# Mutating a minibinder against a Bacillota universal stress protein

The target was a universal stress protein family protein from Bacillota.

Target sequence: MKDHKNVMVCVTQQKTCKRLIMGGYNEINEGDNLYIIHVVSENDNFLYNSNDGEALEYLFDASKKVGADLTVIRSKDVIKAISDFAIKNNITHIIMGSSPSDKDIENSNITRVLKEMLPKAKFIII

Starting binder: DPDDVDIYTFRLDPEKKVVEVEMTSSKPVYHLVLPVNKEILRNFFASIPLSIEEIAKKYKKLQ

In silico complex, binder last:
Amino acid sequence: MKDHKNVMVCVTQQKTCKRLIMGGYNEINEGDNLYIIHVVSENDNFLYNSNDGEALEYLFDASKKVGADLTVIRSKDVIKAISDFAIKNNITHIIMGSSPSDKDIENSNITRVLKEMLPKAKFIII
Amino acid sequence: DPDDVDIYTFRLDPEKKVVEVEMTSSKPVYHLVLPVNKEILRNFFASIPLSIEEIAKKYKKLQ
Repeated sequence: MKDHKNVMVCVTQQKTCKRLIMGGYNEINEGDNLYIIHVVSENDNFLYNSNDGEALEYLFDASKKVGADLTVIRSKDVIKAISDFAIKNNITHIIMGSSPSDKDIENSNITRVLKEMLPKAKFIII
Repeated sequence: DPDDVDIYTFRLDPEKKVVEVEMTSSKPVYHLVLPVNKEILRNFFASIPLSIEEIAKKYKKLQ
């Protein structure tokens, strides 16, 4: 029984999204699946860009370069939305960014909670 | 409430030169097929502050 990988790339910031997407692409082999997702709360702009159209165009362009589908989610509960997507799609590997500064505490908390909710998934922090 | 999510999935089909769009909320799923055209895609992305129902109605005429 050979298991394929279902790799999920959780992008949060425009500055790091290309690095994370490439990390996910480098993780897959033939037969594996690559999912690029961006989840924001109800009141946030995508990628914290003041223009959602520009943010989504940028993210889609980056996703196209690796041939992956793009999933964008607006939710009242960001952590639950990520977890639900991971369970629904049988995600085995989760690519997330390291905190590039100590000021990004929210992203650090999301990773910690997700590890508790998805204990069987392998987290790759880059 | 988990039923209060808006989910947009974008898939490029480079052979057919289209973008397949799936839009899902707590209600019916909508599917659109958009030509790979910079102005059309840019306008679609700019429309996302609208509800999924409004987007589907606006783009029904492109199908």

Nothing was measured in a lab: the structures were predicted, and each outcome reflects how the prediction rated the interface.

## Trial 1: R42V

R42V, in the binder's first helix, outperformed the starting design in silico. Arg42 had formed a salt bridge with the target's Glu57, whereas valine sat against Gly53, Glu54 and Glu57 on the target helix. Nearby, binder Lys38 gained contact with target Glu57 and binder Leu41 with target Phe60, while binder Ile48 lost touch with target Leu56.

Glycine leaves a shallow spot on a helix surface. A compact side chain probably let the two helices settle together there, which seemed to be worth more than the charge pair. R42V became the incumbent.

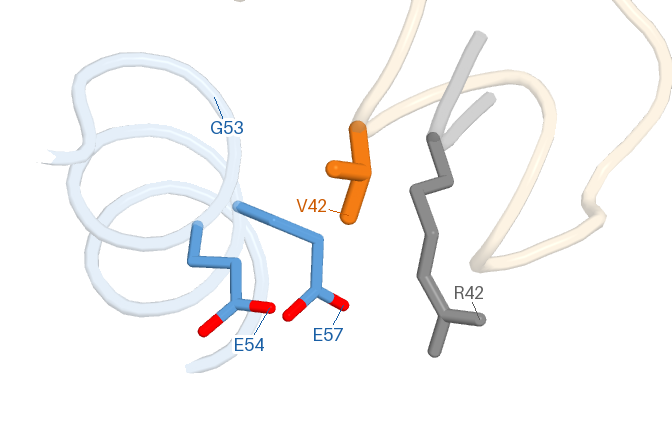
R42V beside target Gly53, Glu54 and Glu57, with the old side chain in gray, the new one in orange and target residues in blue. Dashes in these pictures mark polar contacts in a single prediction; the discussion ignores those that don't recur across predictions.

## Trial 2: D6L and A46S

Pairing D6L in the binder's first strand with A46S in its first helix left the design level with the incumbent. Leu6 kept the backbone hydrogen bond to target Arg74 and also leaned against that residue. Ser46, like the alanine before it, only grazed target Gly53. Strand pairing runs through main-chain atoms, which may explain why position 6 accepted such different chemistry. Neither mutation was kept.

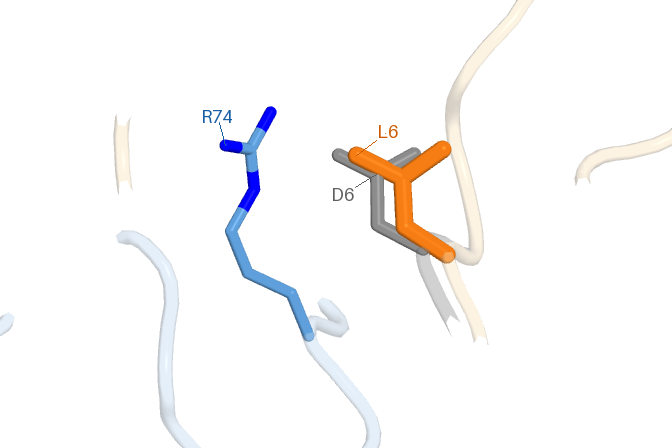
D6L shown with the target's Arg74.

## Trial 3: P49A

The binder loop mutation P49A made no appreciable difference in silico. Proline had made only glancing contact with target Asp52 and Arg74. Alanine rested against target Leu47 and hydrogen-bonded through its backbone to Arg74. Those gains may have been offset by the loss of proline's rigidity, though the contacts alone did not explain the tie. Pro49 stayed.

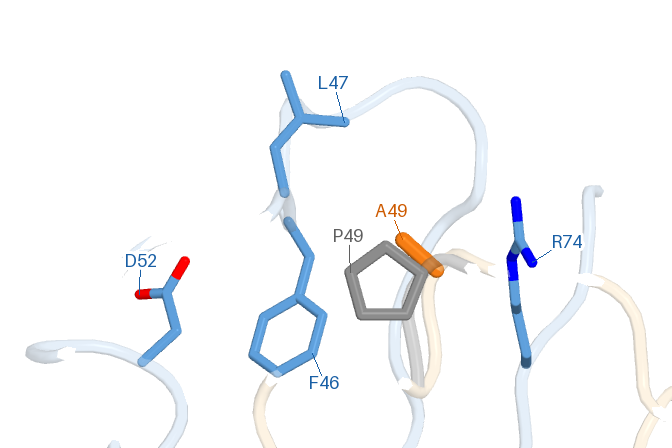
P49A among target residues Phe46, Leu47, Asp52 and Arg74.

## Trial 4: Y8Q

With Y8Q in its first strand, the binder underperformed the incumbent in silico. Tyr8 had both paired with the backbone of target Val72 and laid its side chain against that residue. Glutamine preserved only the hydrogen bond, and a new contact between binder Asp6 and target Arg74 did not compensate. A flexible polar amide was probably a poor replacement for a ring covering a hydrophobic valine, and the mutation was dropped.

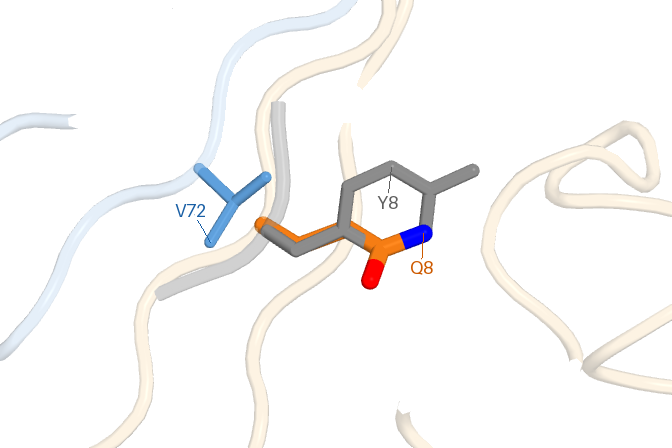
Y8Q next to the target's Val72.

## Trial 5: V42L

V42L lengthened the binder's helix residue by one carbon and underperformed in silico. Where valine had touched target Gly53, Glu54 and Glu57, leucine reached only Glu57, although a hydrogen bond appeared elsewhere between binder Thr9 and target Thr71. Both arginine and leucine had now trailed valine, suggesting that a short, compact shape mattered more here than hydrophobicity alone. The incumbent kept Val42.

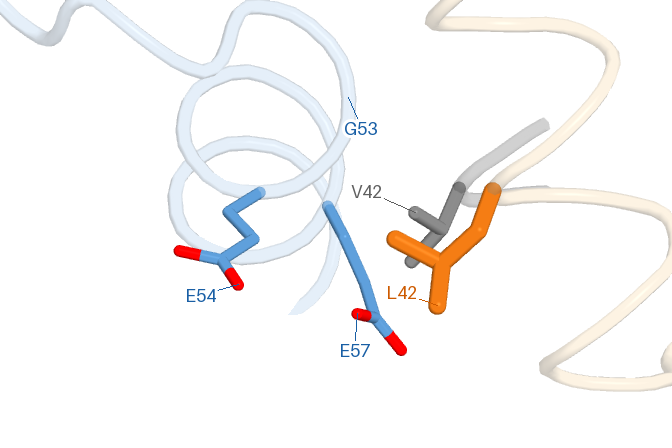
V42L facing Gly53, Glu54 and Glu57 of the target.

## Trial 6: A46G

A46G, in the binder's first helix, performed on a par with the incumbent. Glycine remained at the fringe of target Gly53, just as alanine had, and binder Ile48 lost its contact with target Phe46. Together with the earlier serine variant, this suggested that the methyl group of Ala46 contributed little to the interface. The mutation was not carried forward.

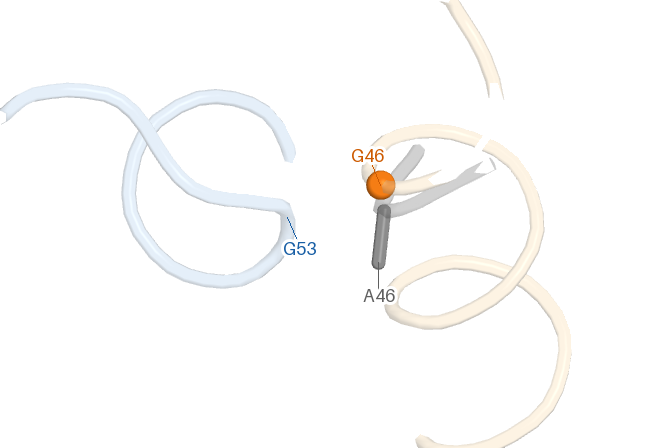
A46G shown with the target's Gly53.

## Trial 7: F45L

The binder helix mutation F45L underperformed the incumbent in silico by a wide margin. Phe45 had spanned Gly53, Leu56, Glu57 and Phe60, about two turns of the target helix. Leucine held on to Leu56 and Glu57 but lost both ends of that patch. Although still hydrophobic, it apparently lacked the reach and flat face needed to cover the glycine and meet the target's aromatic ring at once. Phe45 was retained.

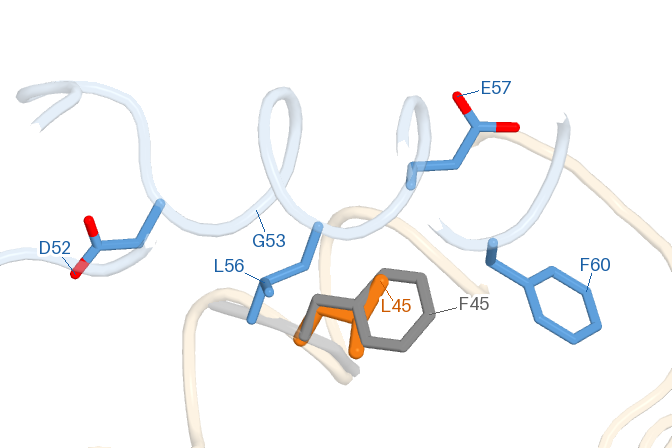
F45L with target Asp52, Gly53, Leu56, Glu57 and Phe60 around it.

## Trial 8: I48L

I48L, at the end of the binder's first helix, outperformed the incumbent in silico. Both isomers lay against target Phe46 and made a backbone hydrogen bond to target Arg74, so the contacts did not account for the gain. Leucine branches farther from the backbone and generally suits helices better, which could have eased the local geometry. The incumbent now carried R42V and I48L.

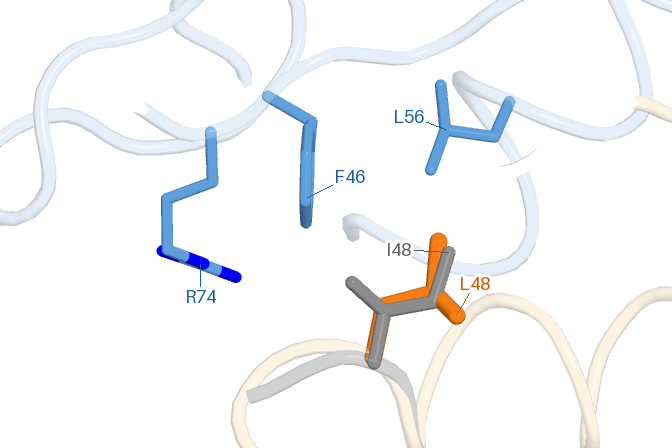
I48L near target residues Phe46, Leu56 and Arg74.

## Trial 9: Y8F and P28G

Y8F in the binder's first strand and P28G in its third together outperformed the incumbent in silico. Phe8 kept the backbone pairing and side-chain contact with target Val72 and also reached target Arg74. That arginine gained further contacts, with binder Asp6 lying against it and the backbone of binder Leu50 hydrogen-bonding to it. Position 28 had no consistent contact with the target as either proline or glycine.

Removing the hydroxyl may have let the ring and Arg74 fit together more closely. However, P28G could have acted indirectly through the binder's fold, and neither mutation was tested alone. Both joined the incumbent.

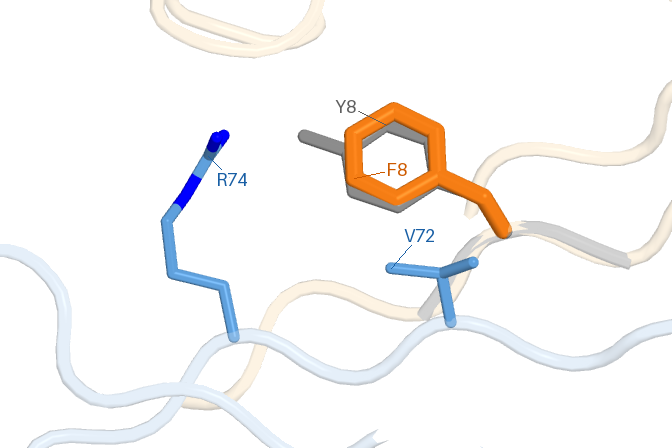
Y8F alongside the target's Val72 and Arg74.

## Trial 10: F45W

Enlarging the binder's helix aromatic with F45W gave a design that underperformed in silico. Tryptophan still covered target Gly53, Leu56, Glu57 and Phe60, and it added a hydrogen bond to Glu57. Binder Phe10 gained contact with target Val72, but binder Val42 lost target Glu54. The bulkier ring may have nudged the helices out of their close fit. With leucine seemingly too small and tryptophan too large, Phe45 stayed.

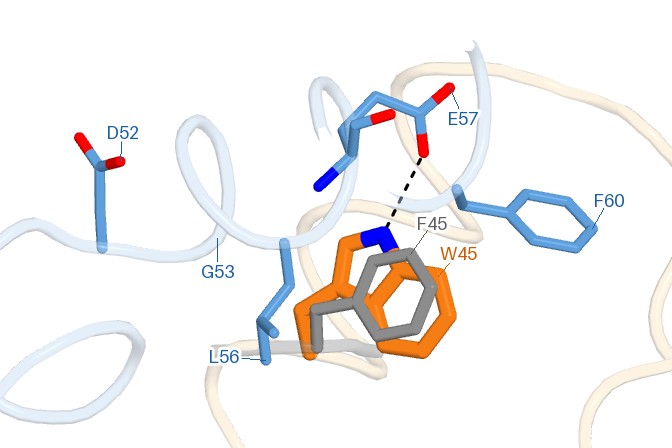
F45W against target Asp52, Gly53, Leu56, Glu57 and Phe60.

## Trial 11: V5D and D6R

V5D and D6R, where the binder's opening loop entered its first strand, roughly matched the incumbent. Val5 had only brushed the target, while Asp5 touched and hydrogen-bonded to target Ser75. Arg6 kept the backbone pairing with target Arg74 but traded the salbridge to it for one with target Glu42, leaving two positive charges close together.

Binder Phe10 and Leu48 gained contact with target Val72, and binder Pro49 with Arg74, while binder Leu48 and Leu50 lost their backbone hydrogen bonds to that arginine. The gains and losses plausibly cancelled, and neither mutation was adopted.

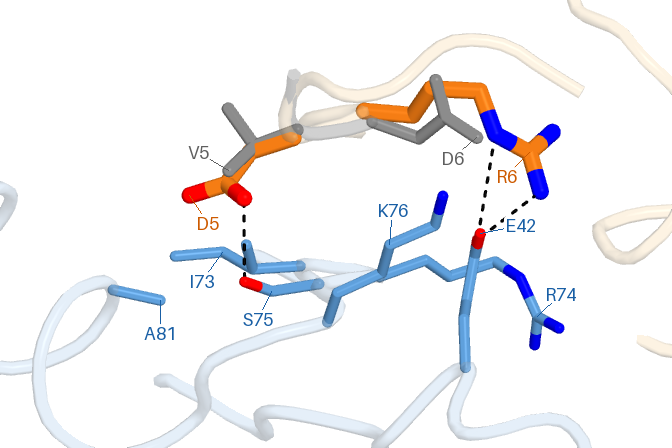
V5D and D6R with target Glu42, Ile73, Arg74, Ser75, Lys76 and Ala81.

## Trial 12: N37D

N37D, in a binder loop, was essentially neutral in silico. Neither asparagine nor aspartate made lasting contact with the target, so the added negative charge presumably had no partner to attract or repel across the interface. The incumbent was unchanged.

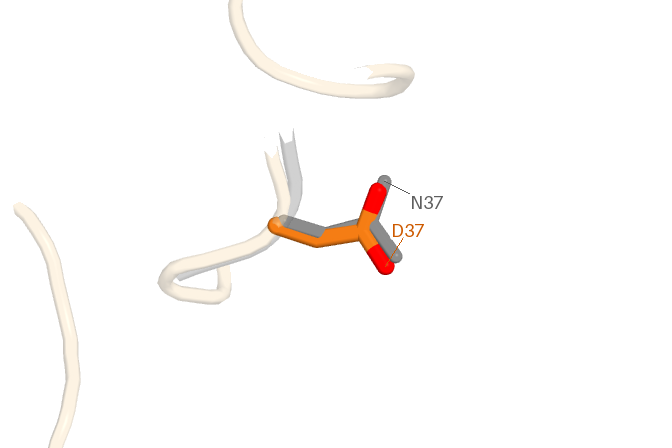
N37D, with no target residue near enough to be drawn.

## Trial 13: L41F

L41F, in the binder's first helix, underperformed the incumbent in silico. Both side chains rested against target Phe60. Elsewhere, binder Phe10 picked up target Val72, while the salt bridge between binder Arg11 and target Asp69 disappeared. The larger ring found no new partner and may have shifted the neighbouring strand, so Leu41 remained.

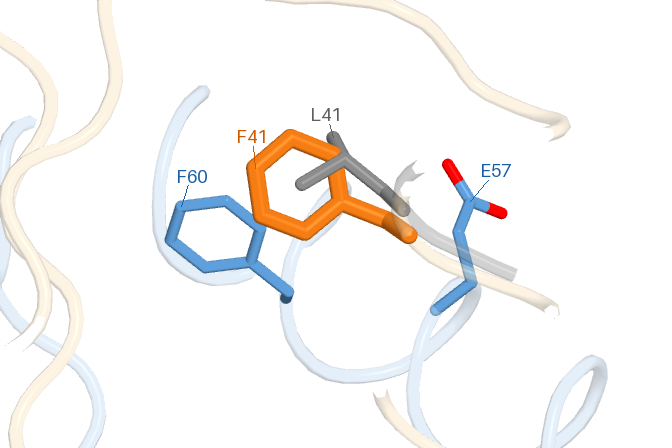
L41F beside the target's Glu57 and Phe60.

## Trial 14: L12M

The design carrying L12M in the binder's first strand came out about even with the incumbent. Leucine had nestled against target Lys64, whereas methionine only skimmed Lys64 and Phe60 of the target. The salt bridge from binder Asp3 to target Lys80 was also lost. Neither of these peripheral contacts appeared decisive, and the mutation was set aside.

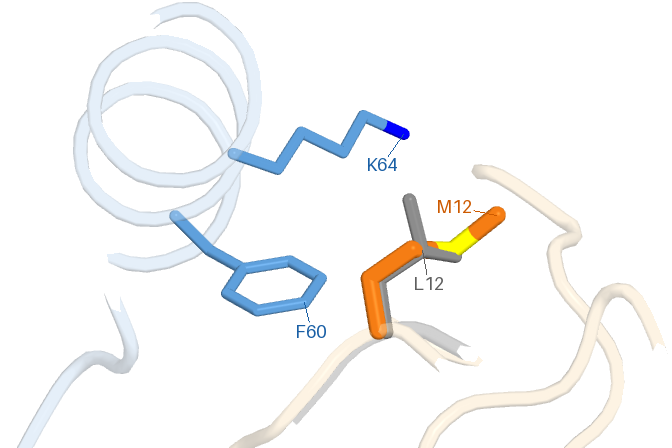
L12M shown with target Phe60 and Lys64.

## Trial 15: F10D and K38V

Combining F10D in the binder's first strand with K38V in its first helix produced a design that severely underperformed in silico. Phe10 had contacted target Phe60 and Leu70 while pairing with the Leu70 backbone, and Lys38 had lain against target Glu57. The variant could not be placed reliably on the target, so its new contacts were unknown.

Putting a carboxylate into a hydrophobic site is usually costly, making F10D the likelier cause, but its effect could not be separated from that of K38V. Both were discarded.

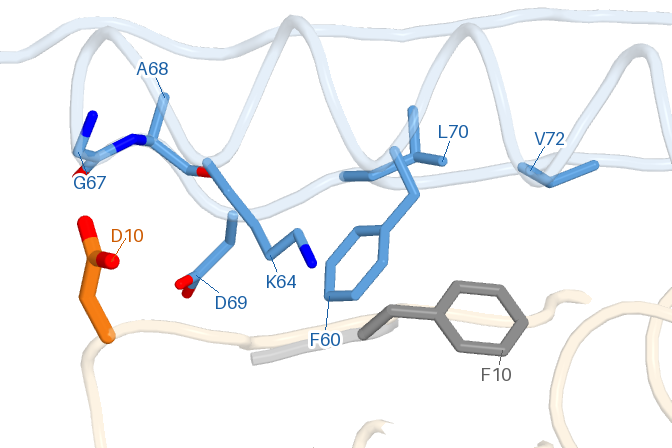
F10D overlaid on the incumbent's pose, with target residues including Phe60, Lys64, Leu70 and Val72.

## Trial 16: L50Q

L50Q, in the loop after the binder's first helix, tied with the incumbent in silico. Glutamine made the same backbone hydrogen bond to target Arg74 as leucine had. Because that contact used the main chain, the side chain probably mattered little. Leu50 was kept.

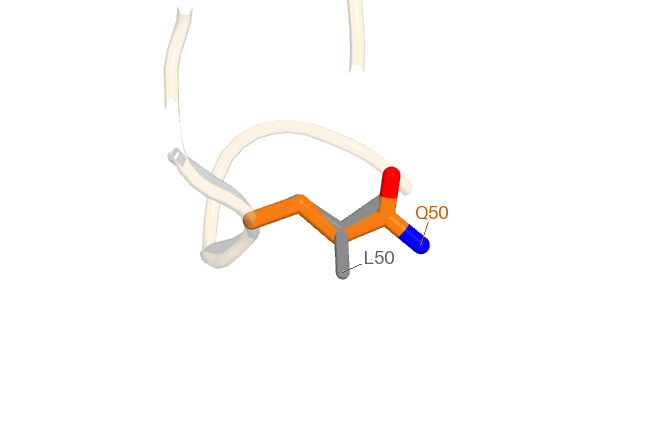
L50Q, with no target residue within drawing distance.

## The final design: Y8F, P28G, R42V and I48L

The best design was the incumbent from trial 9, which far outperformed the starting binder in silico and had a confidently predicted interface.

Final binder: DPDDVDIFTFRLDPEKKVVEVEMTSSKGVYHLVLPVNKEILVNFFASLPLSIEEIAKKYKKLQ

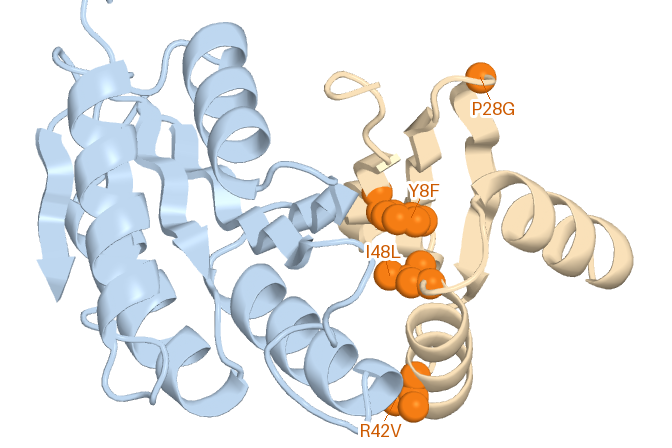
The whole final complex, with the target in pale blue, the binder in pale orange and the side chains that differ from the start as orange spheres.

## What the predictions favored

The predictions favored a binder strand whose positions 6, 8 and 10 paired with the backbone of target Arg74, Val72 and Leu70. Position 8 did best with an aromatic ring over Val72. Phe10, against target Phe60 and Leu70, also looked worth preserving, although it was only changed in a double mutant.

On the binder helix, size mattered as well as hydrophobicity. The preferred residues were phenylalanine at 45 spanning target Gly53 to Phe60, a compact valine at 42, and leucine at 41 and 48. Binder positions 5, 6, 12, 37, 46, 49 and 50 tolerated the substitutions tried without improving.

The changes to avoid in the binder were a polar, nonaromatic residue at 8, longer or bulkier side chains at 41 and 42, a smaller or larger one at 45, and probably a charge at 10. Extra hydrogen bonds and salt bridges did not reliably help, and predicted binding seemed to depend more on closely fitted nonpolar side chains beside the paired strand.